Client: The target is a gene transfer agent family protein from Alphaproteobacteria, and the site is a largely hydrophobic surface on its helices. My binder is a nanobody, numbered sequentially rather than by an antibody scheme.

Target: MSEGFKNSLHLRLGGDDYRLRPTFQAIMDMEERLGGLLGLAVRAAEGDFGLKEMTVIIWACMEERLAFDKVGTLILAQGLTEVSPVVRALLTLCLTGAQESPER

Starting nanobody: DVQLVESGGGLVQPGGSLRLSCAASGFTVEGWIEGWFRQAPGKEREFIGAIILASGQLFYAVSVKGRFTISRDNSKNTLYLQMNSLRPEDTAVYYCAALKLSRPGATIRVYWGQGTLVTVSS

Here is the predicted structure of the unmutated complex.
């Protein structure tokens, strides 16, 4: 509702709630590890995502980052189908710029 | 419904040029990205480039940068791919794609054309 929360999402992992925000640094970390966001968005839309992609994206977007392998463990325990919609939502925010388009 | 129809594929000699077209219908510019992908036999689909429709911002894969140019005629709702300095490695089926990025619900949908074959051969 407020401007400050338009760029963040929440994800429950292992009984805890984590705040996710696609910052500039998060985008840089994603592209370094997974390649360009546009190709990644196509893969996400077609369900061509695995634990690696979901872990990188969730980890990179955590406001208070956990250790990378802890994030992967939590996602695996939660189930990939439970986490996948949040990953797609994060990519959408990255590509649209939410409230701040790169081209505006 | 969203429809994407590619055309302009064919046989061309190395070093030649070809322009592909993608006639689109069923969507507006807001929240949409259009792009080109290709798939050579036995290989995975490869991203070529895309345009964010609202801003006109363009993106290209490193493999085609400087040789391929994306443009769009909004009055015809048609995306173009100008391919120059073609190489045998560019032989593939070329696909037009449209991505719908919905701010409400934060969803990503992808729509594909049927593909058009480009063969670069002596």
């Amino acid at each position: 509702m407020s401007e400050g929360f338009k760029n963040s999402l929440h994800l429950r992992l292992g009984g805890d709630d984590y705040r996710l925000r696609p910052t500039f640094q998060a985008i840089m970390d994603m592209e370094e590890r997974l390649g360009g966001l546009l190709g990644l968005a196509v893969r996400a839309a077609e369900g061509d995502f695995g634990l690696k992609e979901m872990t990188v994206i969730i980890w990179a977007c955590m406001e208070e980052r956990l250790a990378f392998d802890k994030v992967g463990t939590l996602i695996l325990a939660q189930g990939l189908t439970e986490v996948s919609p949040v990953v797609r939502a994060l990519l959408t925010l990255c590509l649209t710029g939410a409230q701040e388009s790169p081209e505006r | 419904d969203v429809q994407l129809v590619e055309s302009g594929g064919g046989l061309v000699q190395p070093g030649g040029s070809l322009r592909l077209s993608c006639a689109a219908s069923g969507f507006t510019v807001e929240g949409w990205i259009e792009g080109w992908f290709r798939q050579a036999p036995g290989k995975e689909r490869e991203f070529i480039g895309a345009i964010i429709l609202a801003s006109g911002q363009l993106f290209y894969a490193v493999s085609v940068k400087g040789r391929f140019t994306i443009s769009r005629d909004n009055s015809k709702n048609t995306l173009y791919l100008q391919m120059n300095s073609l190489r045998p490695e560019d032989t593939a089926v070329y696909y037009c794609a449209a991505l719908k990025l919905s701010r409400p619900g934060a969803t990503i949908r992808v729509y594909w054309g049927q593909g058009t074959l480009v063969t670069v051969s002596s």

Consultant: Every structure and outcome here is a computed prediction, untested by experiment. At the start, the binder's CDR3 lies across target residues including Val42, Ala45 and Leu95. From the framework, Phe47 meets target Leu38, while Arg45 and Trp112 engage target Glu46.

Client: Trial 1 is R103L, in the binder's CDR3. What happens?

Consultant: The modelled interaction gets stronger, and this becomes the current lead. Arg103 rests against target Thr96, whereas leucine reaches Ala89, Thr92 and Leu93, a mostly nonpolar patch that probably suits it better. Binder Leu101 also shifts from target Thr96 to Thr92, and the Ala106 backbone gains a hydrogen bond to target Arg88.

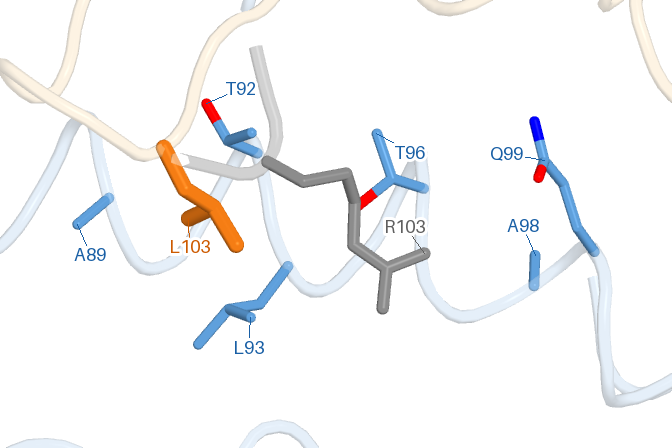
R103L near target Ala89, Thr92, Leu93 and Thr96, with the old side chain gray, the new orange and the target blue. Throughout, dashed lines are the polar contacts of just the one model drawn; some don't hold up in repeat predictions, and the text doesn't count them.

Client: What about trial 2, F59H with L101T?

Consultant: A large predicted loss. In CDR3, Leu101 contacts target Thr92 and Leu95, while CDR2's Phe59 has no consistent partner in the current lead. The variant cannot be placed reliably. Threonine may be too short and polar, but the mutations are not separated.

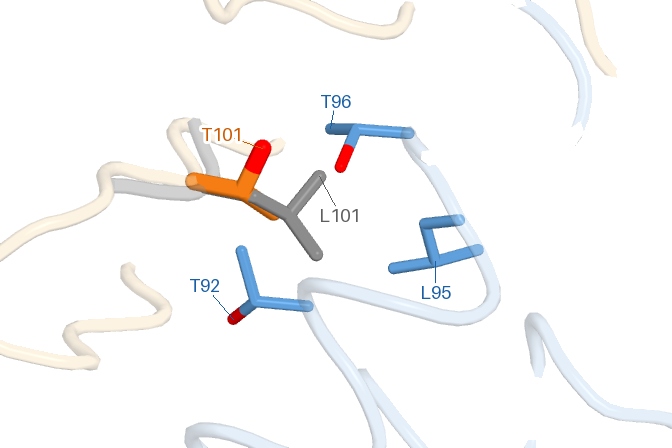
L101T beside target Thr92, Leu95 and Thr96.

Client: And I52T with L101Q, in trial 3?

Consultant: This is expected to be a much weaker binder, with no dependable binding geometry. CDR2's Ile52 lies against target Gln99, and Leu101 against target Thr92 and Leu95. Both replacements are polar, so either could cost hydrophobic contact.

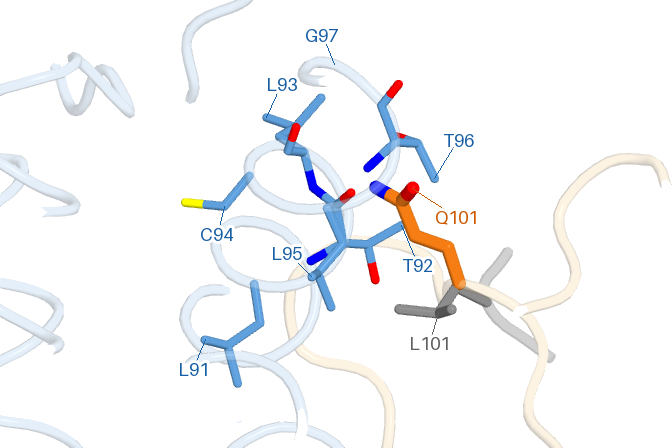
L101Q laid onto the earlier pose, near target Thr92 and Leu95.

Client: Trial 4 combines L103H and I108A in CDR3.

Consultant: The modelled interaction gets far weaker, and the arrangement becomes uncertain. Ile108 spans target Ala41, Ala45, Arg88 and Leu91, a space alanine probably cannot fill. Histidine also brings polarity to the patch Leu103 covers.

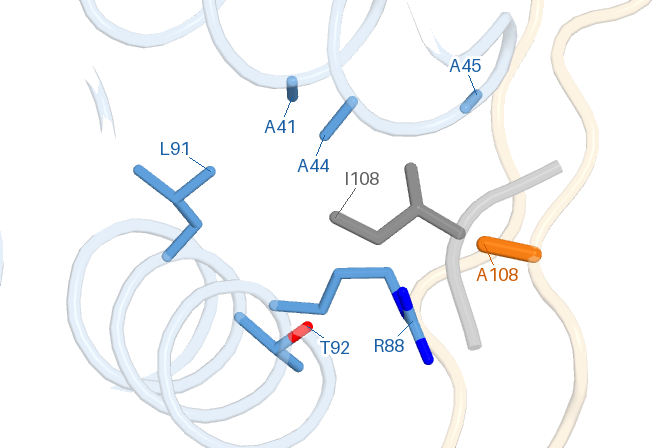
I108A laid onto the earlier pose, among target Ala41, Ala45, Arg88 and Leu91.

Client: How do I33L and V110T fare in trial 5?

Consultant: They bring a large predicted loss. CDR1's Ile33 touches target Leu38 and Leu95, and CDR3's Val110 touches target Val42, Ala45 and Glu46. The new contacts are unresolved, but size hardly changes, so branching or polarity may be responsible.

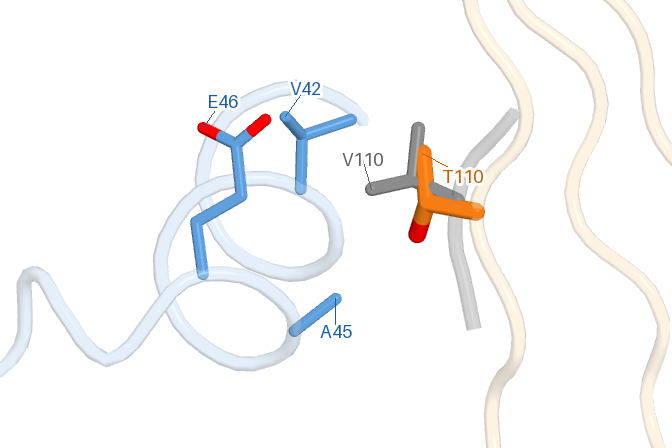
V110T laid onto the earlier pose, by target Val42, Ala45 and Glu46.

Client: Trial 6 pairs L103I with R109Y.

Consultant: Predicted binding falls sharply, leaving no trustworthy placement. CDR3's Arg109 only grazes target Ala45, while Leu103 sits against the target helix. Isoleucine's branch near the backbone might fit poorly there, though swapping arginine for tyrosine could matter too.

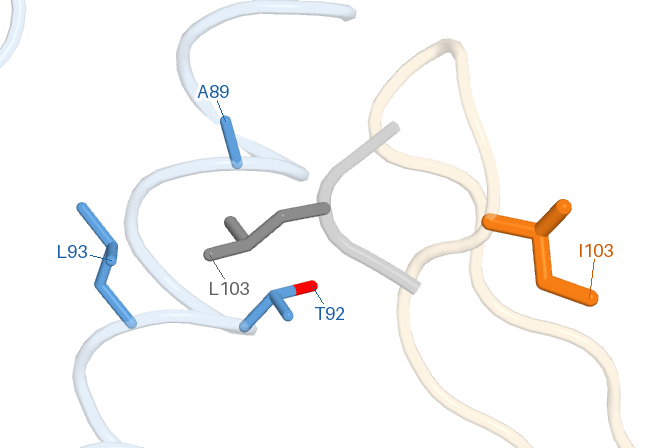
L103I laid onto the earlier pose, near target Ala89, Thr92 and Leu93.

Client: What do L99F and L103F do in trial 7?

Consultant: The variant is expected to bind far more weakly. CDR3's Leu99 meets target Ala41 and Val42, and Leu103 the patch around target Leu93. Rings may be too bulky at either spot, although the modelled complex is too uncertain to show it.

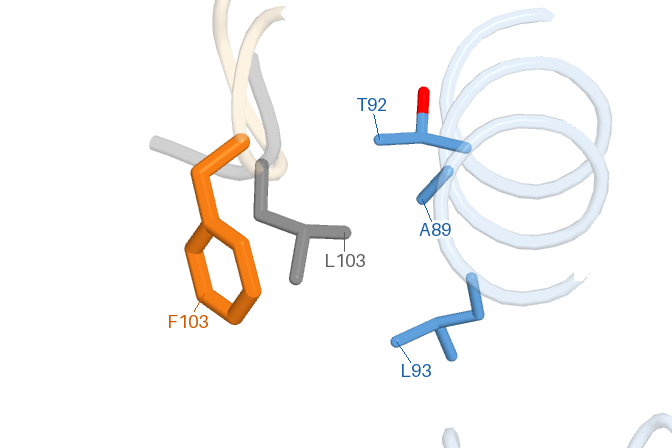
L103F with target Ala89, Thr92 and Leu93.

Client: And L99R alone, in trial 8?

Consultant: The predicted loss is large, and no clear binding mode remains. Replacing the leucine against target Ala41 and Val42 with a long, charged side chain probably disrupts a snug nonpolar contact.

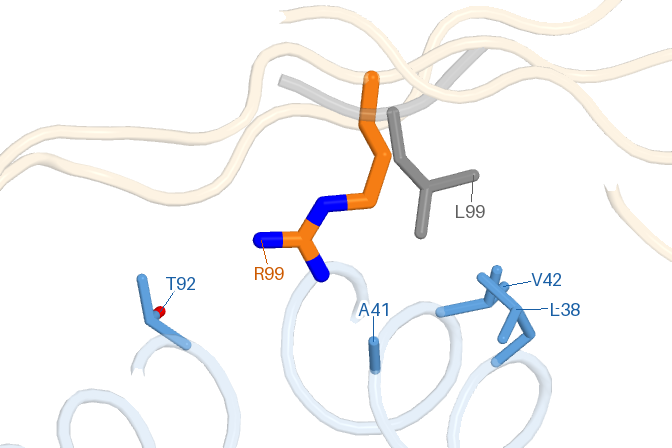
L99R laid onto the earlier pose, near target Leu38, Ala41 and Val42.

Client: Trial 9 brings F59Y and A106M.

Consultant: The modelled interaction weakens greatly. Phe59 has no steady partner, but CDR3's Ala106 sits against target Pro85 while its backbone bonds to Arg88. Methionine could crowd that close approach, though the variant's placement is unreliable and tyrosine may contribute.

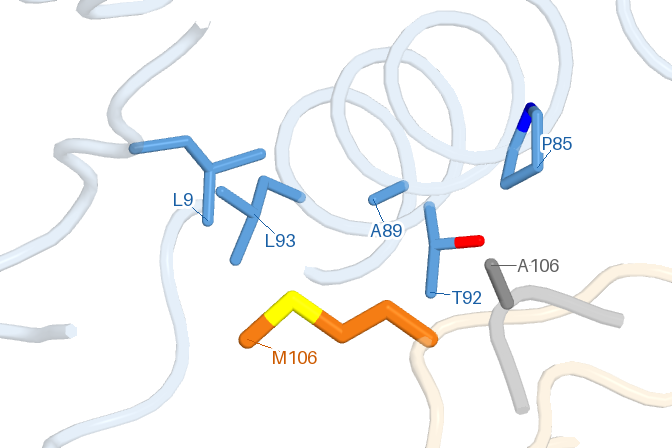
A106M near target Pro85 and Ala89.

Client: What about S55H, in trial 10?

Consultant: Predicted binding is essentially unchanged, so the current lead stays. This CDR2 serine brushes target Gln99, and histidine brushes Thr96 instead, suggesting a peripheral position. Framework Phe37 loses contact with target Gly39 at no evident cost.

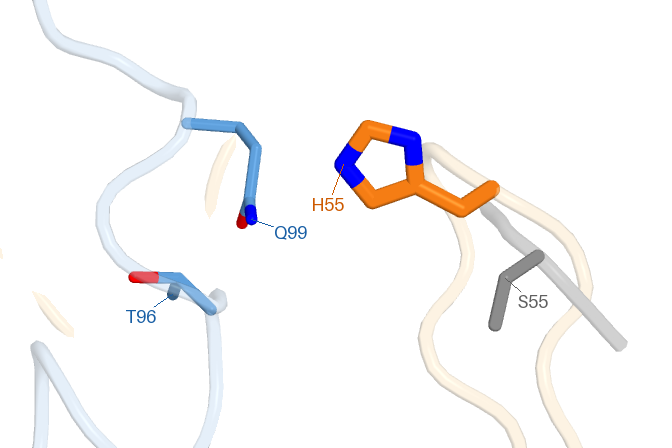
S55H near target Thr96 and Gln99.

Client: Trial 11 is L103Y.

Consultant: It is expected to be a weaker binder. Tyrosine keeps target Thr92 and Leu93 but loses Ala89. Binder Leu101 also loses target Thr92, and Phe37 loses target Gly39. The larger ring seems to fit this patch less well.

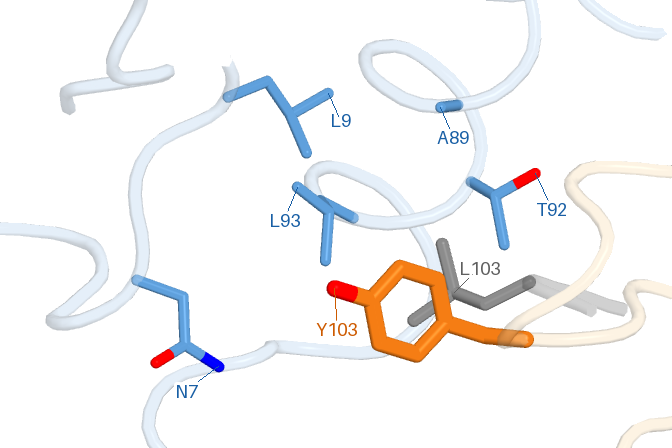
L103Y beside target Ala89, Thr92 and Leu93.

Client: How about E34L with I52V, in trial 12?

Consultant: A predicted gain, and both join R103L in the current lead. CDR1 position 34 has no steady target contact before or after. Position 52 trades target Gln99 for a faint touch on Leu95, and Phe37 loses target Gly39. These contacts do not explain the gain.

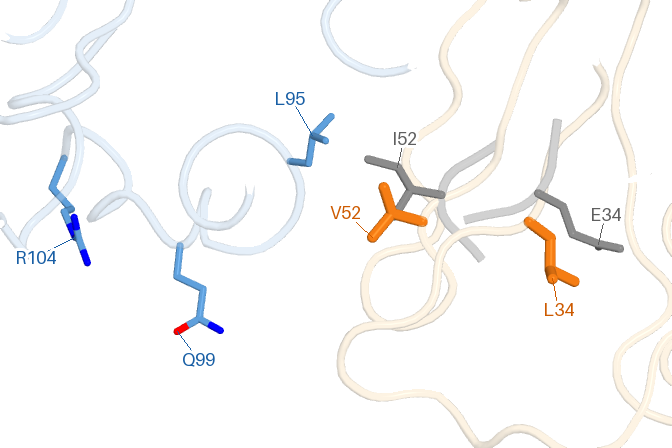
I52V and E34L, with target Leu95 and Gln99.

Client: What does L103K do in trial 13?

Consultant: The modelled interaction gets much weaker. Leucine's contacts with target Ala89, Thr92 and Leu93 dwindle to a glancing one with Thr92. Like the original arginine, lysine appears poorly suited to this nonpolar patch.

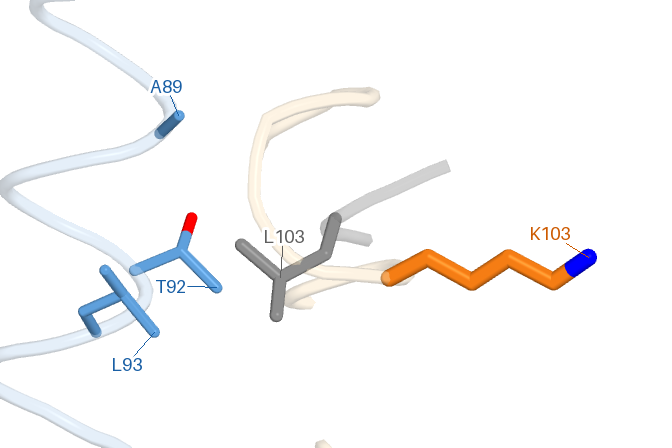
L103K by target Ala89, Thr92 and Leu93.

Client: Trial 14 combines V52I and I108L.

Consultant: There is a large predicted loss. Either residue at 52 just skims target Leu95. Leu108 keeps target Ala41, Ala45 and Arg88 but exchanges Leu91 for Ala44. Isoleucine's shape may seat better between the helices, but undoing I52V could also contribute.

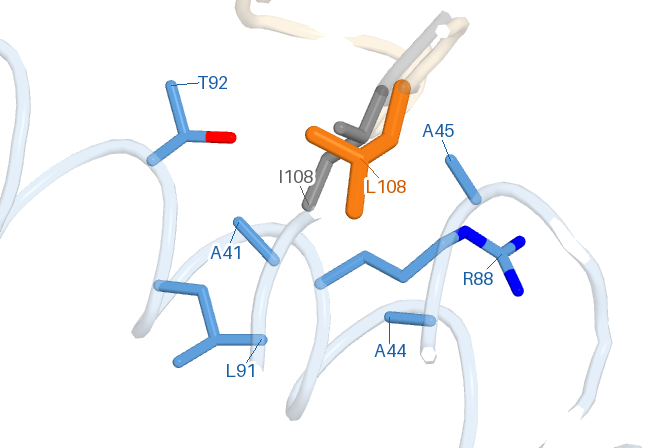
I108L among target Ala41, Ala44, Ala45, Arg88 and Leu91.

Client: And Q57R, in trial 15?

Consultant: This is expected to be a stronger binder and becomes the current lead. CDR2's Gln57 has no stable target contact at this stage, while arginine hydrogen-bonds to the backbone of target Cys94. Its longer reach plausibly helps.

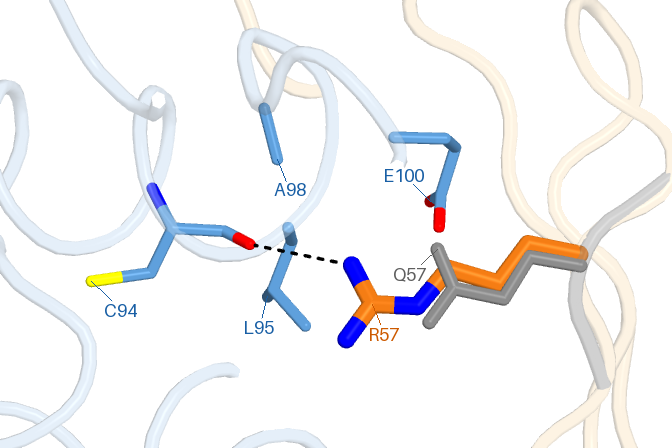
Q57R near target Cys94, Leu95 and Glu100.

Client: Trial 16 pairs P104E with G105L.

Consultant: The modelled interaction strengthens, and the current lead takes both. Neither CDR3 position holds a target contact before or after, and Leu103 loses target Thr92, so contacts offer no explanation. A change in the loop's preferred shape is possible.

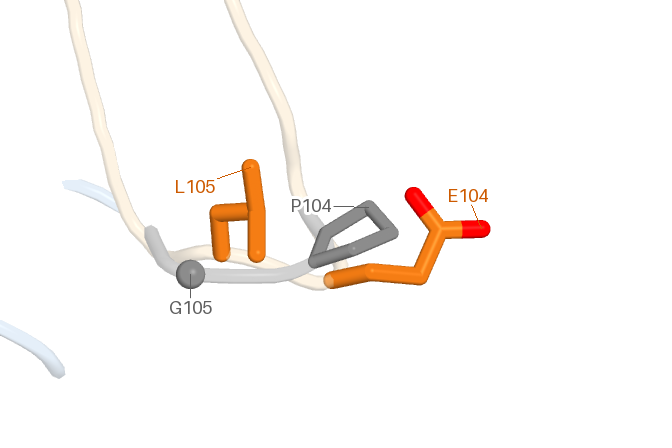
P104E and G105L, with no target residue close enough to draw.

Client: What about V52I with I108E, in trial 17?

Consultant: Predicted binding drops steeply, with no reliable arrangement. Val52 only skirts target Leu95 and Thr96, whereas Ile108 lies among target Ala41, Ala45, Arg88 and Leu91. Burying glutamate there is probably costly despite the nearby arginine, though its effect is not isolated.

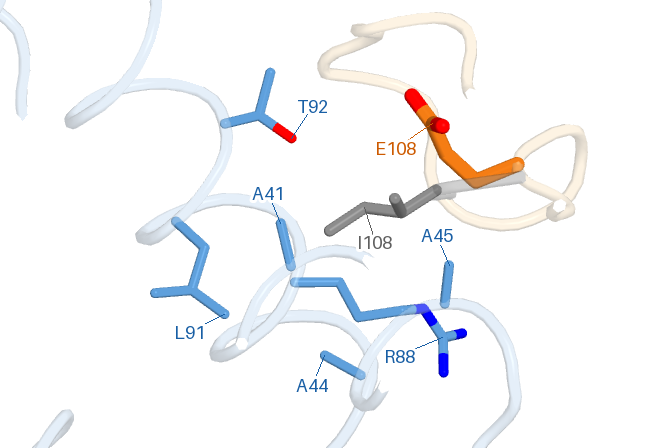
I108E with target Ala41, Ala45, Arg88 and Leu91.

Client: Trial 18 is R57G with L101Y.

Consultant: It is expected to be a far weaker binder. Glycine removes Arg57's now marginal contacts with target Cys94 and Leu95. Tyr101 leaves target Thr92 and hydrogen-bonds to Gln99 and the Leu95 backbone. Other CDR3 residues gain contacts, but binder Ile33 and Phe59 lose target Leu95, and Ala50 loses target Leu38. The new bonds may not repay that lost packing and the missing arginine.

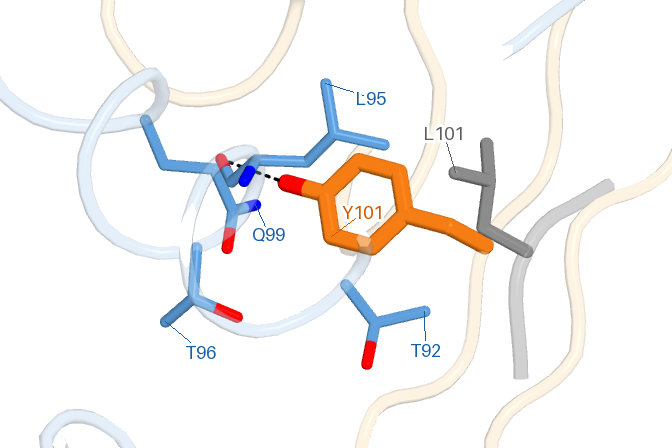
L101Y near target Thr92, Leu95 and Gln99.

Client: Which design comes out best overall?

Consultant: The one from trial 16, carrying E34L, I52V, Q57R, R103L, P104E and G105L. It is predicted to bind far more strongly than the start, with a confidently modelled interface.

Final nanobody: DVQLVESGGGLVQPGGSLRLSCAASGFTVEGWILGWFRQAPGKEREFIGAIVLASGRLFYAVSVKGRFTISRDNSKNTLYLQMNSLRPEDTAVYYCAALKLSLELATIRVYWGQGTLVTVSS

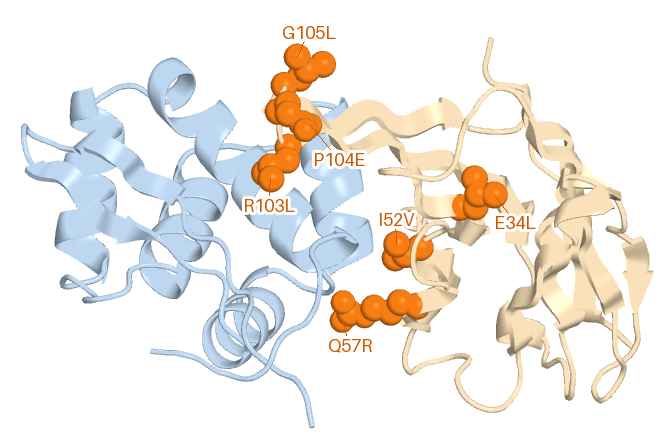
The final complex, with the target pale blue, the binder pale orange and side chains that differ from the start as orange spheres.

Client: So what does this target want from a binder?

Consultant: The predictions favor medium-sized aliphatic side chains along CDR3: Leu99 on target Val42, Leu101 on target Thr92 and Leu95, Leu103 on target Ala89 and Leu93, Ile108 between the helices, and Val110 on target Ala45. Binder Ile33, Phe37, Phe47, Ala50 and Phe59 extend that nonpolar cover over target Leu38, Val42 and Leu95.

Polar anchors come from binder Arg45 and Trp112 at target Glu46, and from the backbone of the small Ala106 at target Arg88. Arg57 is also favored in the binder, as are the pairs Leu34 with Val52 and Glu104 with Leu105, though why those pairs help is unclear.

The clearest things to avoid are positive charge at 99 or 103 and tyrosine at 103. Paired mutations also argue, less directly, against polar or bulky residues at 101 and against shrinking, reshaping or charging Ile108.